# Mutational analysis of a minibinder against a response regulator receiver domain

The target was a response regulator receiver domain-containing protein from *Pseudooceanicola nitratireducens*.

Target sequence: MGVARIFIADDDEDYLAAFRIGMESIGHKVFSVNSGAQVMDALRDGHYDIVFLDVVMPGGGAISLVHKIRLEYPDVLIVIMTGHSELYNTPVFTEGFRLATARIKKSASLDEIKAMLSSLLMPK

Starting minibinder sequence: MPRRRRSEFEFNPEINPRFLEALVRLRLMLRAYERGEISPAEYKARFGQLEDVFDDMDTEDIEILFLYFAENPEEFERRLAEEE

Co-folded model of the target and the binder:
Amino acid sequence: MGVARIFIADDDEDYLAAFRIGMESIGHKVFSVNSGAQVMDALRDGHYDIVFLDVVMPGGGAISLVHKIRLEYPDVLIVIMTGHSELYNTPVFTEGFRLATARIKKSASLDEIKAMLSSLLMPK
Amino acid sequence: MPRRRRSEFEFNPEINPRFLEALVRLRLMLRAYERGEISPAEYKARFGQLEDVFDDMDTEDIEILFLYFAENPEEFERRLAEEE
Repeated sequence: MGVARIFIADDDEDYLAAFRIGMESIGHKVFSVNSGAQVMDALRDGHYDIVFLDVVMPGGGAISLVHKIRLEYPDVLIVIMTGHSELYNTPVFTEGFRLATARIKKSASLDEIKAMLSSLLMPK
Repeated sequence: MPRRRRSEFEFNPEINPRFLEALVRLRLMLRAYERGEISPAEYKARFGQLEDVFDDMDTEDIEILFLYFAENPEEFERRLAEEE
């Protein structure tokens, strides 16, 4: 698998640090912001293969961001991170995050995230 | 522990009705968009009318909605039928 440019938005600094270390250890480049308000400007200023968004962020809802990103960057992969995977069947997820590419638990291991990336970044 | 009749369930947890209404409207917009009935530009404009509602939705609001739908699994589809 080649080097991916990964963007992540999450206000949990410890999670961001762990995520960065894990992704860089397998060869990817990680860029991050810690608030929803910074996301669209950062995406405009850079080029990313995949965006990871925390479901809840200070400064603005991930639901709004998913829709904005999809409409402006139709080819970018969008992964929603949540601590509540058991509730994926609710209208919050089925409608609010409908346009996301995938979802993953914030508790996911590095191996699980690596497997997801292999699947999502594989040429079709 | 249950103390009262059905009216306590309607109240507790109390959902903010604007969030439920926004999700219903969003489902209708997504349906139209996915069917090709509205353009991406029209979808974006309509979503803009809901943006403030979803921006106001914090973690507690999301948790309350999850619990509401878990306890009322048919409510979302019932509300959709009323809008159609």

All structures and outcomes described here were computed, and none was tested experimentally.

## 1. Y33H and P40Y

The variant carrying Y33H and P40Y underperformed the starting design in silico. Binder position 33, in helix 1, made no lasting target contact as either tyrosine or histidine. In helix 2, Tyr40 reached the target's Leu71, which proline had not. This added contact did not explain the decline, and the starting design remained the incumbent.

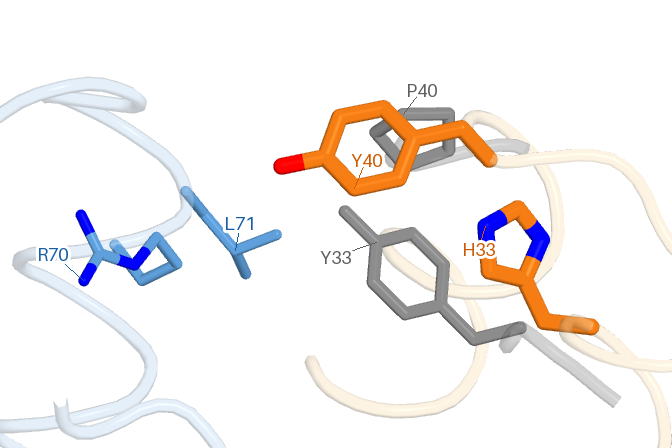
Y33H and P40Y near target Arg70 and Leu71, with old side chains in gray, new ones in orange and target residues in blue. Only one of the repeated predictions is pictured each time, with dashes for its possible hydrogen bonds; the text counts only contacts that most of the models share.

## 2. L23F and R27L

The calculation favored L23F with R27L, and both helix 1 mutations were carried forward. Phe23 kept leucine's contact with target Val92 but not with Pro91, while Leu27 gave up arginine's salt bridge to target Glu95 and only grazed the surface. The binder shifted, and its Arg31 took over the pairing with Glu95, which may have compensated.

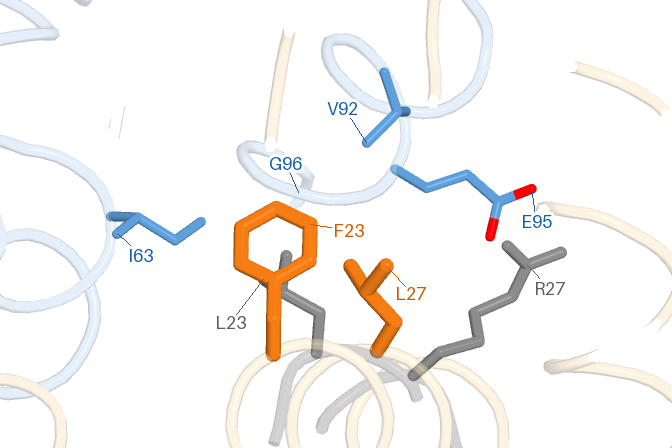
L23F and R27L with target Ile63, Val92, Glu95 and Gly96, the old binder superimposed on the new pose.

## 3. L27H and L30G

Together, L27H and L30G outperformed the incumbent in silico and were retained. His27 hydrogen-bonded to the backbone of target Val92 and lay against Glu95 and Gly96. Gly30 surrendered most of leucine's contact with target His67, Gly96 and Leu99, but binder Met29 now met His67. Removing bulk may have let helix 1 settle differently, although neither mutation was tested alone.

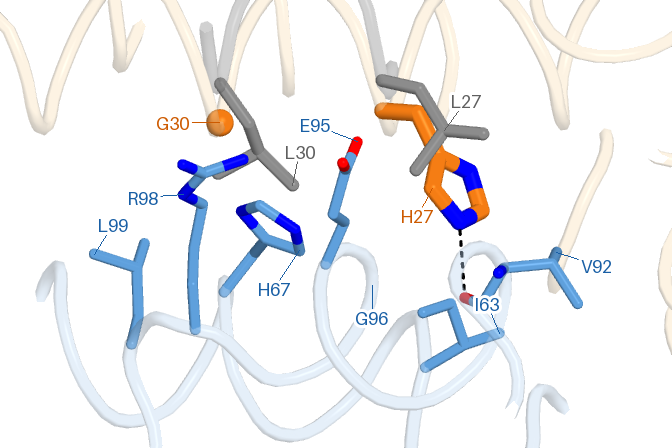
L27H and L30G among target residues including His67, Val92, Glu95 and Gly96.

## 4. R31E, K44L and F69I

The combination of R31E, K44L and F69I was strongly disfavored by the calculation. Charge reversal at binder position 31 removed the salt bridge to target Glu95, a plausible cost. Leu44 extended lysine's contact with target Leu71 to His67 and Leu99, and Ile69 still touched Val92. The pose moved, however, and binder His27 lost its backbone hydrogen bond.

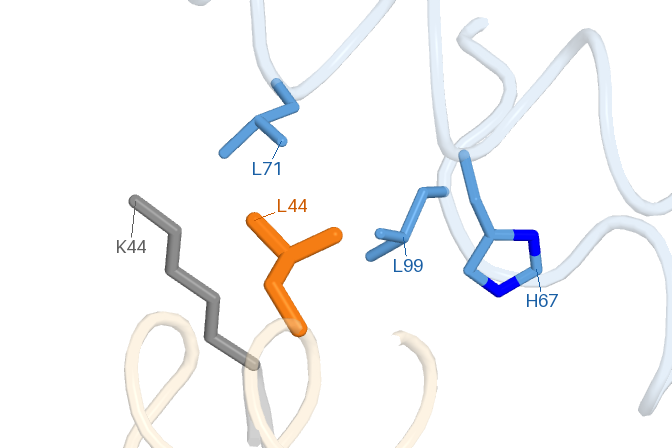
K44L with target His67, Leu71 and Leu99, the old binder superimposed on the new pose.

## 5. L26D and F69Q

With L26D and F69Q, the variant underperformed severely in silico, and no reliable bound arrangement emerged. In the incumbent, Leu26 rested against target Ile63 and His67, and Phe69 against Val92. Polar replacements probably suited these largely nonpolar contacts poorly, particularly aspartate, whose charge is costly to bury.

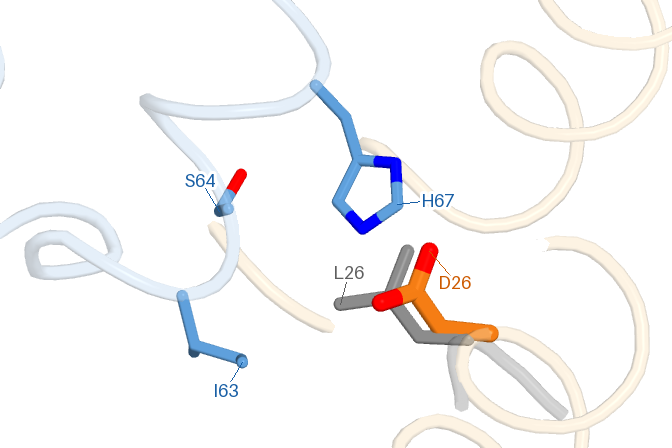
L26D with target Ile63, Ser64 and His67, the variant superimposed on the earlier design's pose.

## 6. P40Y

On its own, P40Y was heavily disfavored by the calculation. Where proline had made no persistent contact, tyrosine merely brushed target Arg70 and Leu99. The binder moved, separating its Leu26 from target Ile63 and His67 and breaking His27's hydrogen bond to Val92. In this background, a peripheral change apparently disturbed the central contacts.

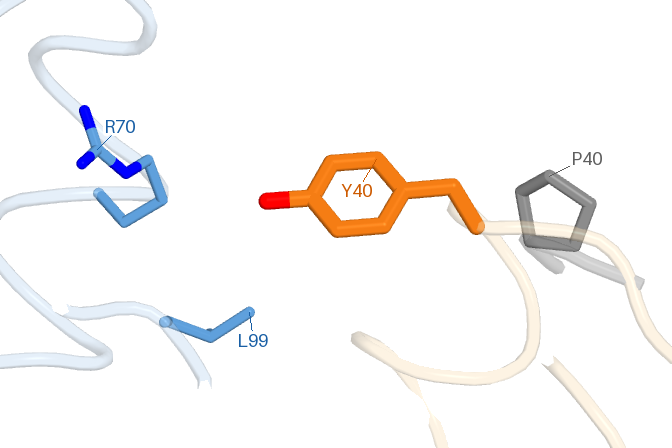
P40Y with target Arg70 and Leu99, the old binder superimposed on the new pose.

## 7. F23M and M29I

The pair F23M and M29I underperformed in silico. Met23 lost the aromatic ring's contact with target Val92 and scarcely reached Ile63, while the shorter, branched Ile29 no longer met His67. Either loss could have outweighed a new hydrogen bond from binder His27 to the backbone of target Gly96.

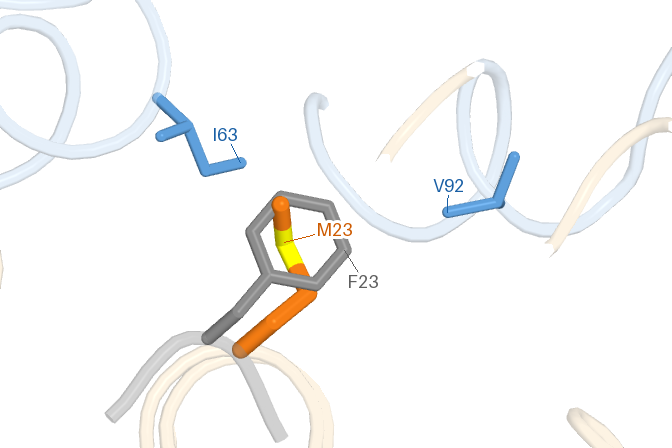
F23M beside target Ile63 and Val92.

## 8. E34W

The single mutation E34W was favored by the calculation and entered the incumbent. Glu34, in binder helix 1, had formed a salt bridge with target Arg98. Tryptophan stayed against that arginine and also reached Leu99, suggesting that a broad ring covered this loop more profitably than a charge partner did.

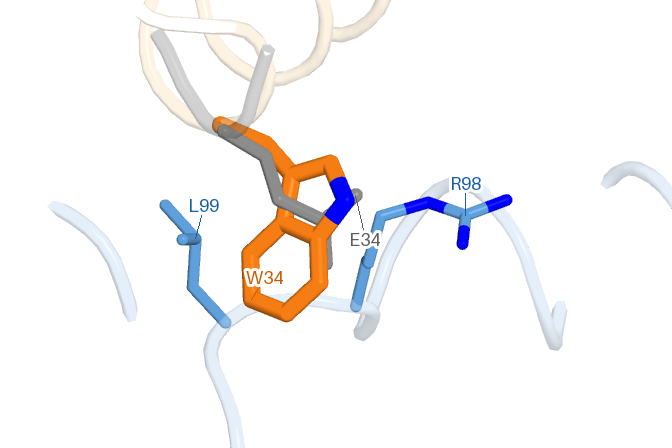
E34W beside target Arg98 and Leu99.

## 9. E51Y

Introducing E51Y made the design underperform by a wide margin in silico. Tyr51, in binder helix 2, still lay against target Lys68 but could not reproduce glutamate's salt bridge, and binder Met29 lost contact with His67. Unlike Arg98, this basic target residue appeared to need an acidic partner.

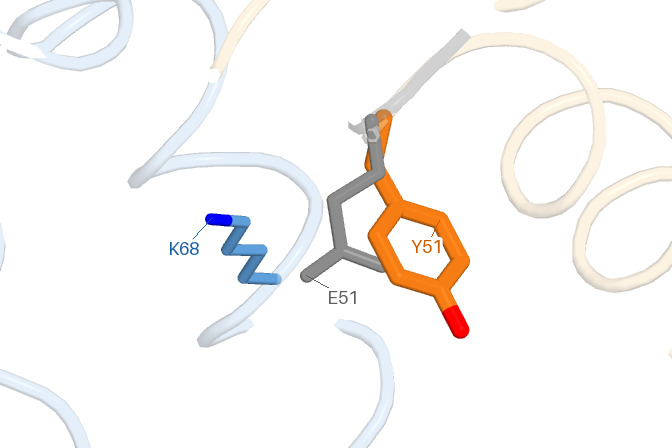
E51Y beside target Lys68.

## 10. R31N, K44R and E77N

The calculation strongly disfavored R31N, K44R and E77N together. Arg44 kept contact with target Leu71, adding a hydrogen bond to its backbone and a salt bridge to Glu72, while binder position 77 stayed marginal. Asn31, however, lost the salt bridge to target Glu95, and binder His27 lost its bond to Val92. As in variant 4, removing Arg31 was a plausible but unisolated cause.

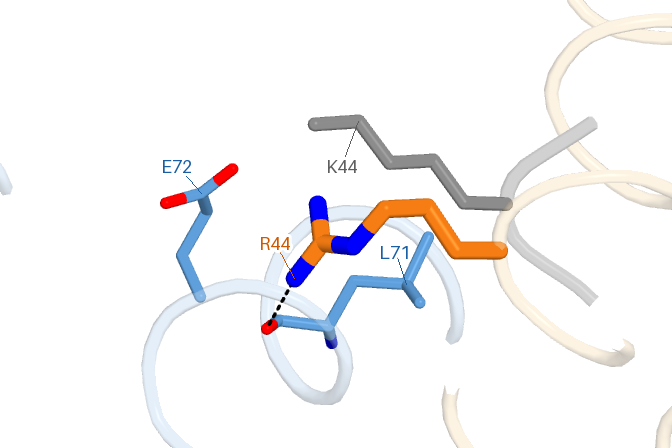
K44R beside target Leu71 and Glu72.

## 11. Y43R, T59F and F76V

The variant with Y43R, T59F and F76V underperformed drastically in silico and could not be placed on the target with confidence. Binder Tyr43 had hydrogen-bonded to target His67 and touched Leu71 and Leu99. Thr59 had fitted against the target loop from Val56 to Pro58, and Phe76 had covered Pro91, Val92 and Glu95. Added charge, crowding or lost coverage, respectively, could each have been responsible.

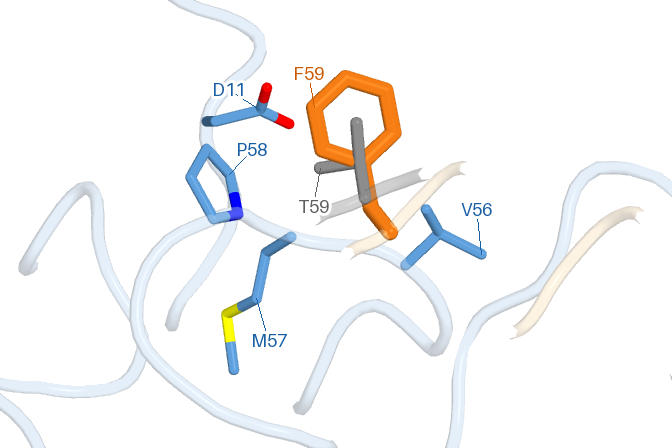
T59F near target Asp11, Val56, Met57 and Pro58.

## 12. F66A and E77V

Pairing F66A with E77V was sharply disfavored by the calculation. Phe66, in binder helix 3, had occupied a hydrophobic site formed by target Val55, Ile63, Leu87, Val92, Phe93 and Phe97. Alanine reached only Leu87 and Val92, and the pose shifted. Because Val77 forfeited just a glancing contact with target Pro91, the underfilled site was the likelier cause.

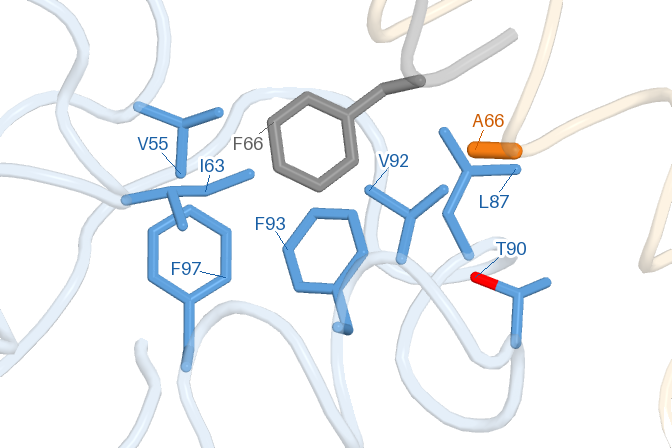
F66A among target residues including Val55, Ile63, Leu87, Val92, Phe93 and Phe97.

## 13. L26H and L67A

The mutations L26H and L67A left the design underperforming markedly in silico. His26 preserved leucine's contacts with target Ile63 and His67 and added hydrogen bonds to both, but these may not have repaid the burial of a polar ring. Binder Ala67 also lost most of leucine's contact with target Glu86 and Leu87, so the costs could not be separated.

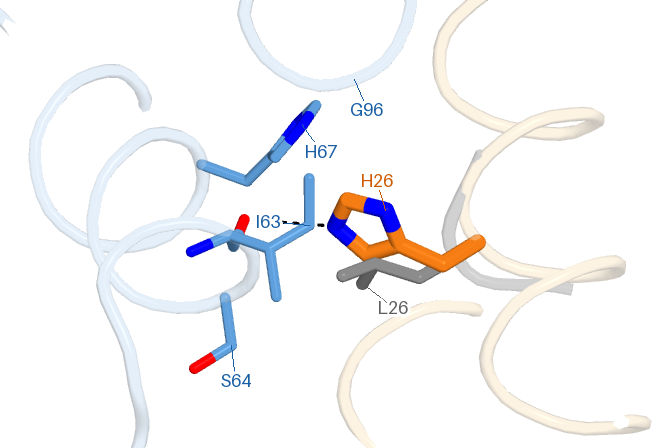
L26H with target Ile63, Ser64, His67 and Gly96.

## 14. H27L, P40Y and F76L

The calculation favored H27L, P40Y and F76L together, and this variant became the incumbent. Leu27 lost histidine's hydrogen bond but stayed against target Glu95. Leu76 kept contact with target Pro91 and Val92, while binder Leu80 took up the contact with Glu95. Tyr40 now lay against target Leu71 and hydrogen-bonded to its backbone. Given variants 1 and 6, the value of this tyrosine seemed to depend on the surrounding sequence.

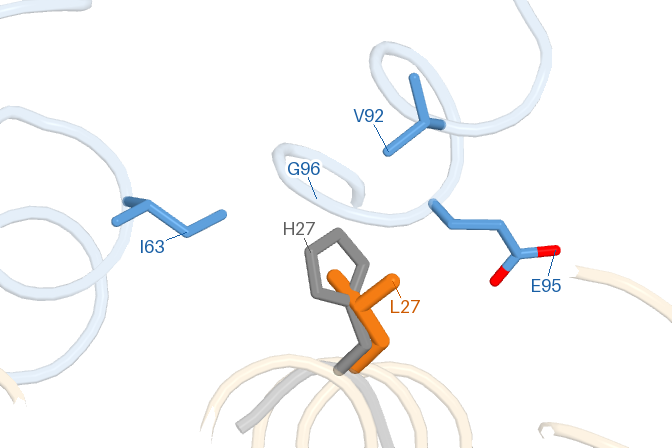
H27L with target Ile63, Val92, Glu95 and Gly96.

## 15. F66V and F69K

Combined, F66V and F69K underperformed greatly in silico, yielding no dependable model of the complex. Valine was probably too small for the hydrophobic site that binder Phe66 had filled, and lysine introduced a charge where Phe69 had met target Val92.

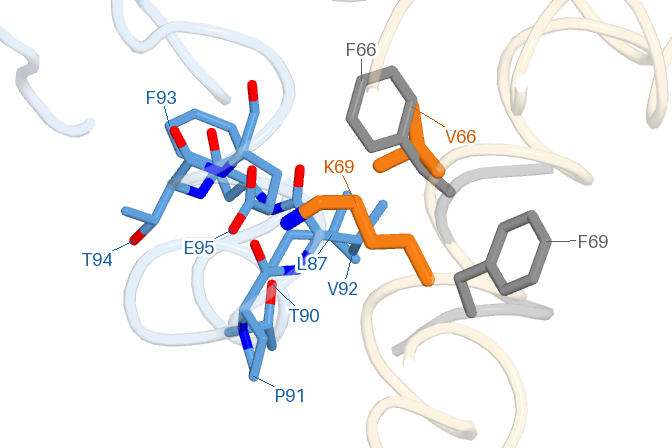
F66V and F69K near target Leu87 and Thr90 to Glu95, the variant superimposed on the earlier design's pose.

## 16. W34G, E51L and L76F

The set W34G, E51L and L76F was strongly disfavored by the calculation. Gly34 lost target Arg98 and kept only a trace of contact with Leu99, while Leu51 lost Lys68 altogether. Phe76 regained target Glu95, evidently without compensating. The result agreed with the single mutations at positions 34 and 51.

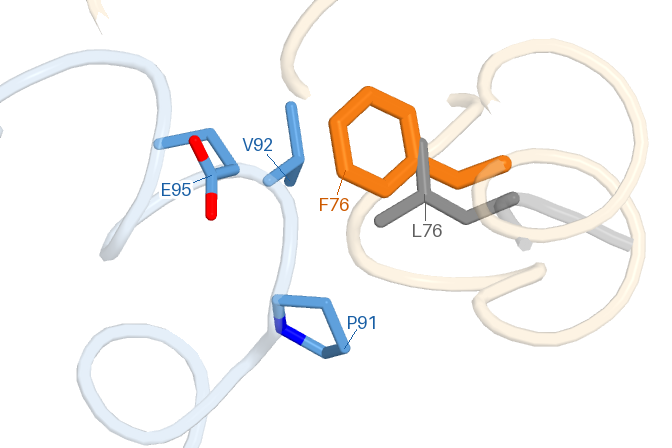
L76F beside target Pro91, Val92 and Glu95.

## The final design and the target's preferences

Variant 14 was the best overall and far outperformed the starting design in silico, with a confidently predicted interface. It carried L23F, R27L, L30G, E34W, P40Y and F76L.

Final sequence: MPRRRRSEFEFNPEINPRFLEAFVRLLLMGRAYWRGEISYAEYKARFGQLEDVFDDMDTEDIEILFLYFAENPEELERRLAEEE

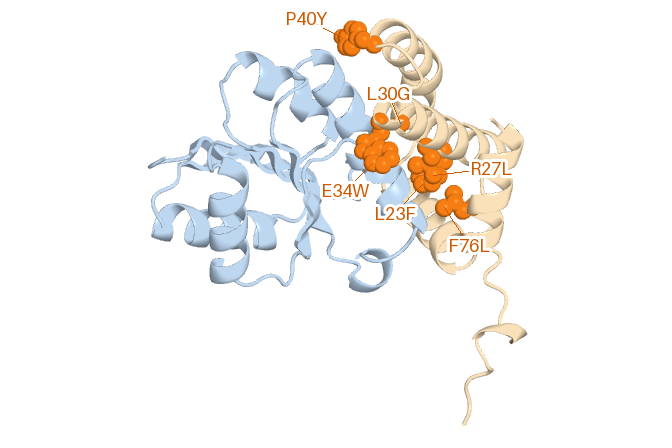
The final complex, with the target in pale blue, the binder in pale orange and side chains that differ from the start as orange spheres.

The clearest evidence came from single mutations. The predictions favored tryptophan over glutamate at binder position 34, against target Arg98 and Leu99, and glutamate over tyrosine at position 51, opposite target Lys68.

Combined mutations suggested that the predictions also favored a nonpolar center: binder Phe66 in the site lined by target Ile63, Leu87, Phe93 and Phe97, Leu26 against Ile63 and His67, and Phe23 and Phe69 over Val92. Around it, the favored design kept binder Arg31 paired with target Glu95, Tyr43 bonded to His67 and a small Thr59 beside the Val56 loop. Binder position 30 tolerated glycine, position 27 accepted leucine or histidine, and Tyr40 was favored only alongside Leu27 and Leu76.

The predictions argued against shrinking binder Phe66, placing polar residues at positions 26 or 69, and removing the charges at 31 and 51. Extra hydrogen bonds or peripheral contacts did not by themselves make a design more favored.